# Side-chain replacements in a minibinder against phosphopantetheine adenylyltransferase

The target is phosphopantetheine adenylyltransferase from Entomoplasmataceae.

Target sequence: MKKAIYPGSFDPIHEGHVNIIEKASKLFDEVHVIISLNINKNNTLNSNERKELVLSKIKHLTNVFVDINESILTTEQAKKLNAKYLIRGLRSQDDFNYEVQYYDGIKALDDNLEIVYFISDEEKRTLSSSILKEIEHFKKRE

Starting minibinder sequence: SLSLPVARQALLDFLEDDPEEADPDALEAALNYADAAAEQYAGTTDPADKRIIRVIRSTVRLLRRVLRRIRARQ

Folding the sequences together gives this model.
Amino acid sequence: MKKAIYPGSFDPIHEGHVNIIEKASKLFDEVHVIISLNINKNNTLNSNERKELVLSKIKHLTNVFVDINESILTTEQAKKLNAKYLIRGLRSQDDFNYEVQYYDGIKALDDNLEIVYFISDEEKRTLSSSILKEIEHFKKRE
Amino acid sequence: SLSLPVARQALLDFLEDDPEEADPDALEAALNYADAAAEQYAGTTDPADKRIIRVIRSTVRLLRRVLRRIRARQ
């Protein structure tokens, strides 16, 4: 059985994230989306709100599960789930230097965890969580 | 006592999202913790600890540049 985790803040989840989850769901027996600590300056959603949004976007996928992890190492969460794979997304070559550091960081904690990178489809790369938060901010609501 | 795995995870949290959108005060706190943890264990002979320290220091160099960019925009 091939299990993968997909960790992120998902604050909020966007079409790029959904595209990667869909691709991963075709390759792995189980995909575990892990809602992690959100440390961005525009954090407006708590972990339960983020989990509910992810569930609403992936309800068409029968092998995708959602858990919250704000308390343990990412590599420990993978071990608890007996997941040998970790999913990452790539949007641009500017992200590559960050992803090399991410890869090295994971491997330093657990060298047996395999990291699989997906590139989201071109039309799904233009929105990000920060852009969505800015759009909501400019709608001028209380 | 400081923890190398905790320091590494704190840096990973920023790398998992968009580092350029980080809260600069939170990022600086994580970087200071990671530097202190690397320094506390700098004398280690454990190869696993040496590997974590090397990776922490590489990531700190990258993310301190990010922190400078974020603060220059403000």

All structures and effects on binding described here are computed predictions, not laboratory measurements.

## Q9W and T59H

With Q9W in binder helix 1 and T59H in helix 3, interaction with the target is predicted to be strongly disfavoured relative to the starting design, which remains the current lead. Binder Q9 lies against target L73 and hydrogen-bonds to the backbone and side chain of T74. Tryptophan touches target S71 and L73 but gives up those bonds. Histidine trades the threonine's hydrogen bonding to target Q101 for a bond to that residue's backbone.

Elsewhere, binder L12, E16 and R51 lose their links to target I106, S36 and D111, respectively. The larger side chains may unsettle the fit, but neither can be blamed alone.

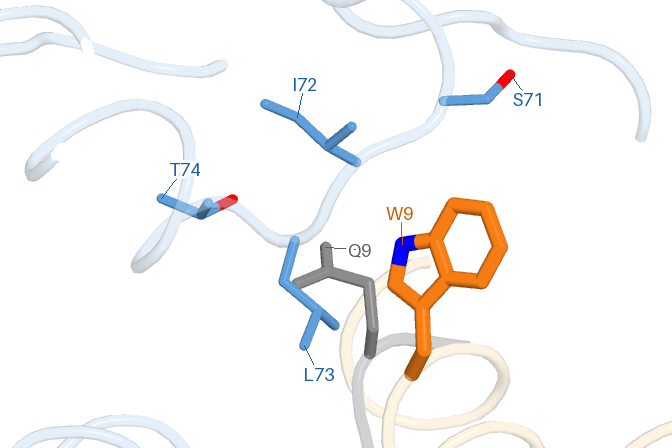
Binder Q9W near target S71, L73 and T74, with the old side chain in gray, the new one in orange and target residues in blue. The close-ups each come from a single predicted structure, whose polar contacts are dashed; the discussion ignores those that don't recur across predictions.

## E21D

The predicted effect of the loop replacement E21D is reduced target engagement relative to the current lead. Binder E21 rests against target S130, and the shorter aspartate keeps both this contact and the negative charge while adding a hydrogen bond to the same serine. The contacts do not explain the decline, and the replacement is dropped.

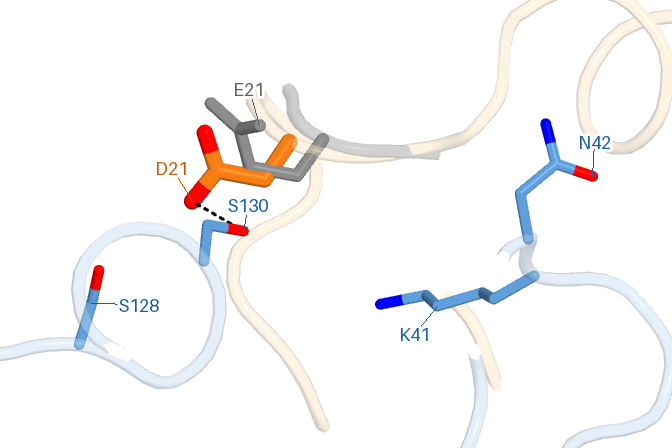
Binder E21D with target K41, N42, S128 and S130.

## Q9E

The Q9E variant is compared with the current lead, and its predicted binding is judged worse. Glutamate preserves the helix 1 contact with target L73 and the hydrogen bond to the T74 side chain, but the bond to the T74 backbone disappears. A new contact between binder R8 and target A108 does not compensate.

Glutamine's amide can both donate and accept hydrogen bonds, whereas a carboxylate only accepts them. Since tryptophan also loses the backbone bond, the neutral amide appears well matched to this site. Q9 stays.

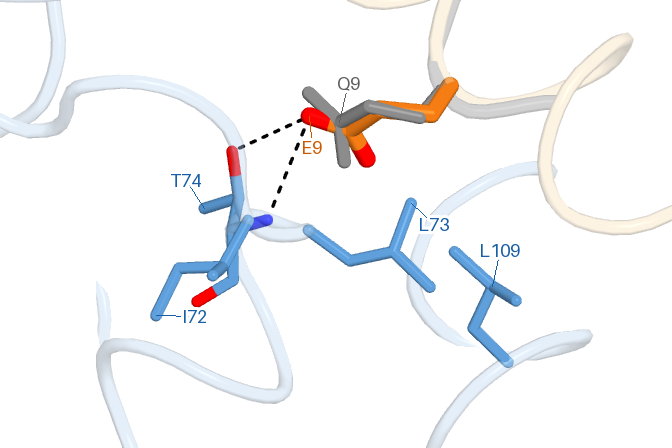
Binder Q9E beside target I72, L73, T74 and L109.

## T59L

Under the T59L variant, interaction with the target is expected to be strongly disfavoured. Binder T59, in helix 3, hydrogen-bonds to target Q101 through its side chain and its backbone, whereas leucine merely leans on that glutamine. Binder E16 again loses its bond to target S36, although binder R8, I52 and V55 gain contacts with target G105, L109 and A108, respectively.

Leucine lacks a hydroxyl and, like histidine, is larger than threonine, so both polarity and size may matter. The lead keeps T59.

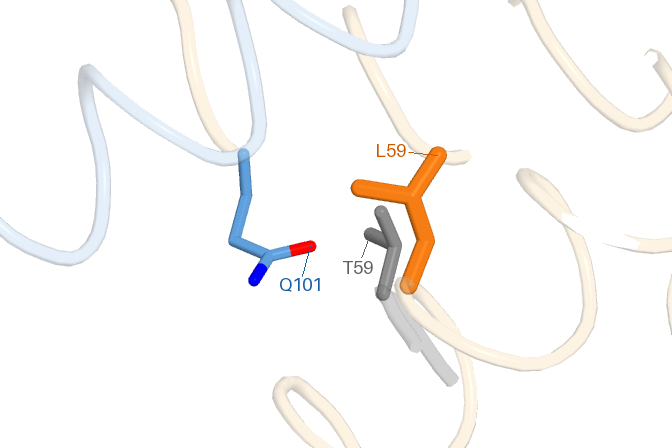
Binder T59L next to target Q101.

## D17K

Modelled target engagement with the loop replacement D17K falls far below that of the current lead. Binder D17 hydrogen-bonds to target S9. Lysine instead lies along target S9 and I39 and bonds to the backbone of L37, while the bond from binder E16 to target S36 is lost.

A long cation in place of a short acid may disturb the polar network around the adjacent binder E16. The variant is set aside.

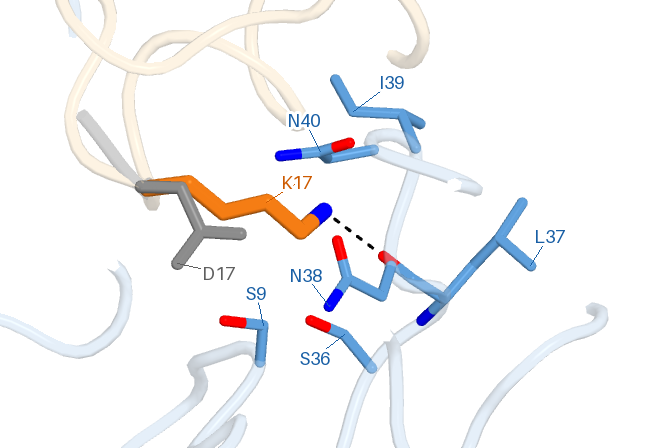
Binder D17K among target S9, S36, L37, N38, I39 and N40.

## D13F and R51H

Set against the current lead, the variant with D13F in helix 1 and R51H in helix 3 is judged about equivalent in predicted binding. Binder D13 only grazes target L37 and I39, whereas phenylalanine settles against both and against S36. Histidine keeps the contact of binder R51 with target A108 but forfeits the salt bridge to target D111. Binder V55 also reaches target A108.

Better hydrophobic packing may offset the lost charge pair, although the effects are not separated. Neither replacement is carried forward.

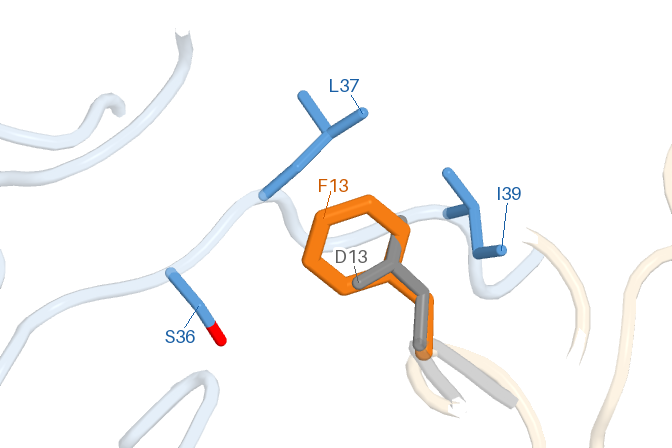
Binder D13F with target S36, L37 and I39.

## T59A

With T59A in helix 3, interaction with the target is predicted to be disfavoured. Alanine retains the hydrogen bond from the binder backbone to target Q101 but has no hydroxyl to supply the side-chain bond. The penalty is smaller than for leucine, which suggests that losing the hydroxyl is costly and that added bulk costs more. Threonine is retained.

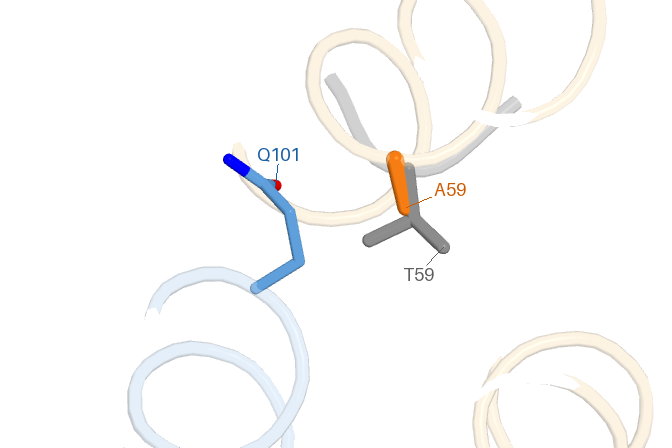
Binder T59A beside target Q101.

## P5K

The computed effect of P5K, early in helix 1, is improved target engagement relative to the current lead. Binder P5 scarcely reaches target L73 and L109, while lysine lies against both. In helix 3, binder R51 gains contact with target K107, and binder V55 with target A108.

Lysine's long hydrocarbon stem probably covers the leucines better than the compact proline ring, and removing proline may also change how the helix begins. P5K enters the lead.

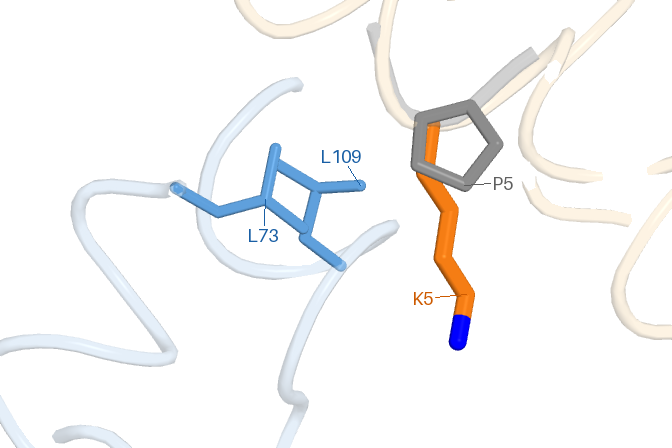
Binder P5K with target L73 and L109.

## V55M and L62E

The variant pairing V55M and L62E in helix 3 is weighed against the current lead, and its predicted binding is judged far worse. Binder V55 touches target D104 and A108, but methionine keeps only D104. Binder L62 sits against target Y98 and Q101; glutamate stays by Q101 but leaves Y98 and hydrogen-bonds to target N97.

Both replacements remove nonpolar contact, a plausible cause of the decline, though their shares are unknown. Neither is kept.

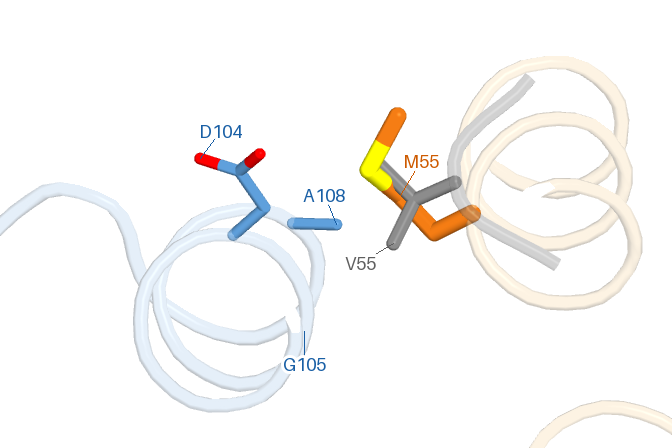
Binder V55M near target D104, G105 and A108.

## L2R and D13L

With L2R and D13L, both in helix 1, interaction with the target is predicted to be favoured over that of the current lead. Binder L2 has no consistent partner, whereas arginine extends along target L73 and forms a salt bridge with target E76. Leucine at binder position 13 turns the aspartate's marginal contact with target L37 and I39 into hydrophobic packing.

In the loop, binder E20 gains packing against target Y98, and the backbone of binder D23 bonds to target N40. Binder E16 loses touch with target G8. Each new side chain suits its neighbours chemically, so either or both could account for the gain. Both join P5K in the lead.

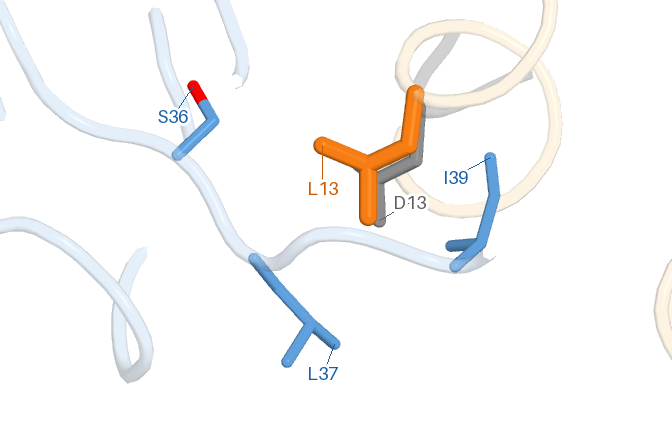
Binder D13L beside target S36, L37 and I39.

## L12E and I52E

The modelled effect of L12E in helix 1 with I52E in helix 3 is a large reduction in target engagement. Binder L12 nestles among target Y102, G105 and I106, and glutamate abandons this patch to hydrogen-bond with target T74. Binder I52 rests on target A108, while its replacement only brushes A108 and L109.

New hydrogen bonds form along helix 1, but binder R2 loses target L73 and E76, and binder K5 loses target L109. Placing charges against largely nonpolar surfaces probably costs more than the new bonds return, though neither replacement is tested alone. The lead is unchanged.

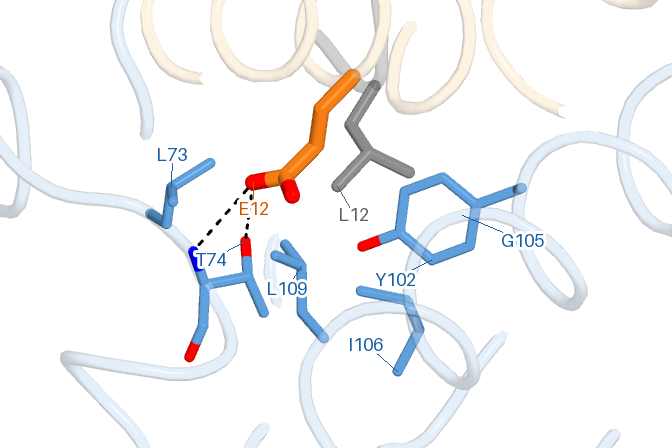
Binder L12E among target L73, T74, Y102, G105, I106 and L109.

## E16P and E21L

Compared with the current lead, the variant with E16P at the end of helix 1 and E21L in the loop is judged far worse in predicted binding. In the lead, binder E16 touches target P7 and Y102, hydrogen-bonds to S36 and Y102, and uses its backbone to bond to target R88. Binder E21 contacts and hydrogen-bonds to target S130.

The variant cannot be placed reliably on the target, so its contacts are unknown. Proline cannot reproduce the glutamate's side-chain bonds and may distort the helix end, but a contribution from E21L cannot be excluded. Both are dropped.

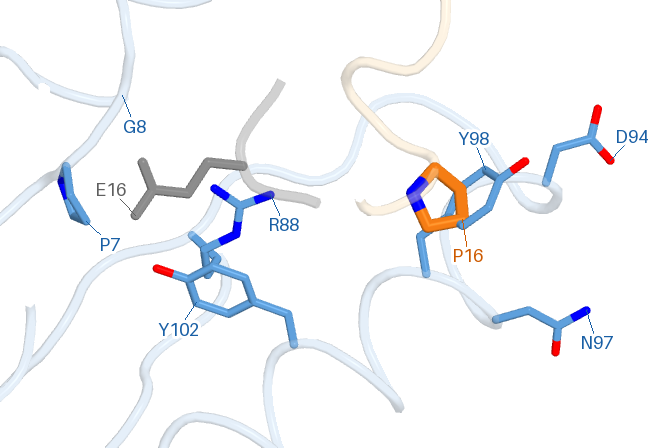
Binder E16P, superimposed on the earlier design's pose, with target P7, G8, R88, Y98 and Y102.

## R8K and L62R

With R8K in helix 1 and L62R in helix 3, interaction with the target is expected to be essentially unaffected. Lysine, like binder R8, lies against target G105 and L109. Arginine preserves the contacts of binder L62 with target Y98 and Q101 and adds N97. Unlike glutamate at this position, it stays against the tyrosine, which may explain why it is tolerated. Neither replacement is adopted.

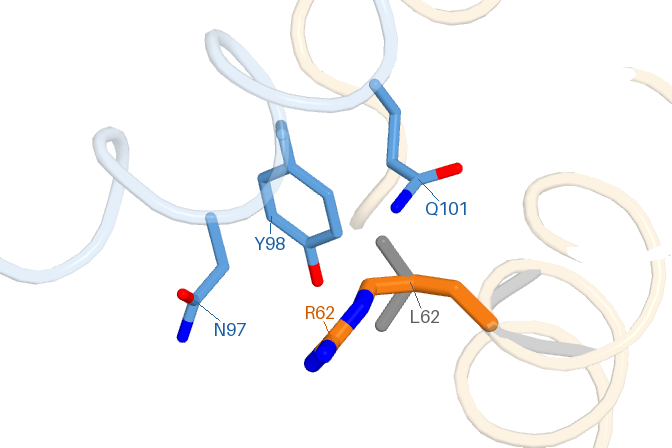
Binder L62R with target N97, Y98 and Q101.

## E20D

Predicted target engagement with the loop replacement E20D is comparable to that of the current lead. Binder E20 both hydrogen-bonds to target Y98 and rests against it. Aspartate keeps only the bond, while binder D17 gains a hydrogen bond to target N40. Either acid appears adequate, and the lead retains E20.

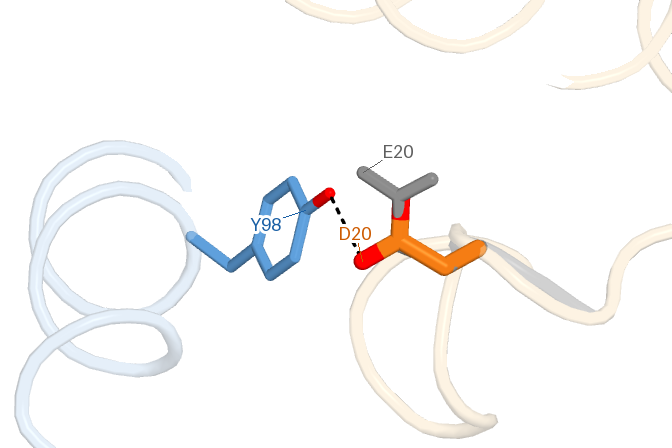
Binder E20D next to target Y98.

## R8L

The R8L variant is assessed against the current lead, and its predicted binding is judged better. Leucine in helix 1 meets the same target residues as arginine, G105 and L109. Binder E16 regains contact with target G8, and binder T59 loses its backbone hydrogen bond to target Q101.

As the partners at position 8 are unchanged, the gain may come from chemistry: an uncharged, hydrophobic side chain should suit this nonpolar surface better than arginine or lysine. R8L is carried forward.

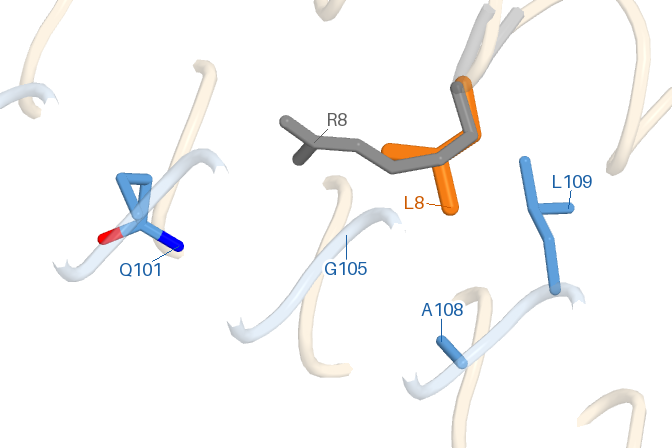
Binder R8L near target Q101, G105, A108 and L109.

## E21K

Under the E21K variant, interaction with the target is predicted to be largely unchanged. In the current lead, binder loop residue E21 makes only glancing contact with target S130, whereas lysine rests against it. Reversing the charge brings no clear benefit or penalty, suggesting that an acid is not required here. E21 stays.

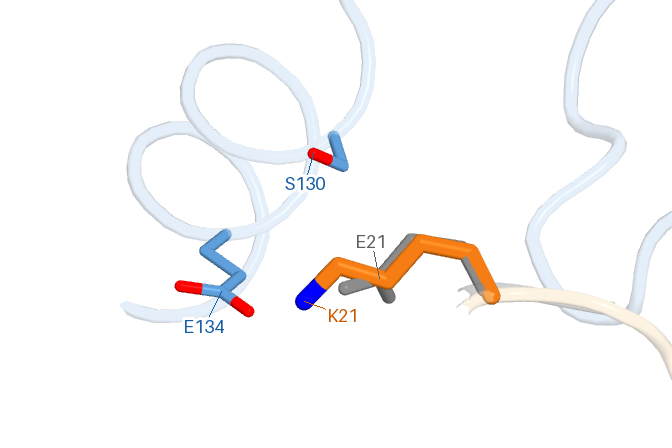
Binder E21K with target S130 and E134.

## L2R, P5K, R8L and D13L combined

The best design carries L2R, P5K, R8L and D13L, all in helix 1. Its predicted binding is far better than that of the starting design, and its interface is modelled with confidence.

Final sequence: SRSLKVALQALLLFLEDDPEEADPDALEAALNYADAAAEQYAGTTDPADKRIIRVIRSTVRLLRRVLRRIRARQ

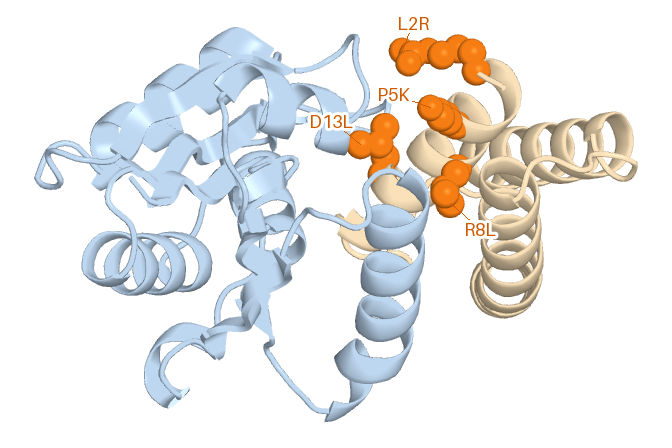
The whole final complex, with the target in pale blue, the binder in pale orange and side chains that differ from the start as orange spheres.

## What the target wants from a binder

The predictions favour hydrocarbon contact along binder helix 1: L8 against target G105 and L109, L12 against Y102, G105 and I106, and L13 against L37 and I39. Long basic side chains suit the start of this helix, where binder K5 covers target L73 and L109 and binder R2 pairs with target E76. The benefit of R2 and L13 is seen only jointly.

They also favour preserving the polar anchors. These are an amide at binder position 9 for target T74, glutamate at 16 for S36 and Y102, aspartate at 17 for S9, and a small hydroxyl-bearing residue at 59 for Q101. In helix 3, binder I52 and V55 supply nonpolar contact with target A108, position 62 appears to need a side chain that stays against target Y98, and binder R51 pairs with target D111. The evidence for these four positions, and for positions 12 and 16, comes from paired replacements.

The computed results argue against bulk or loss of the hydroxyl at binder position 59, an acid at 9 and lysine at 17. Less certainly, they discourage tryptophan at 9, proline at 16, methionine at 55 and acids at 12, 52 and 62. Loop positions 20 and 21 tolerate some change without predicted gain, although aspartate at 21 is disfavoured. Across the variants, a new hydrogen bond alone is a poor guide to predicted binding, and the gains come from matching side chains to the neighbouring target surface while the anchors stay in place.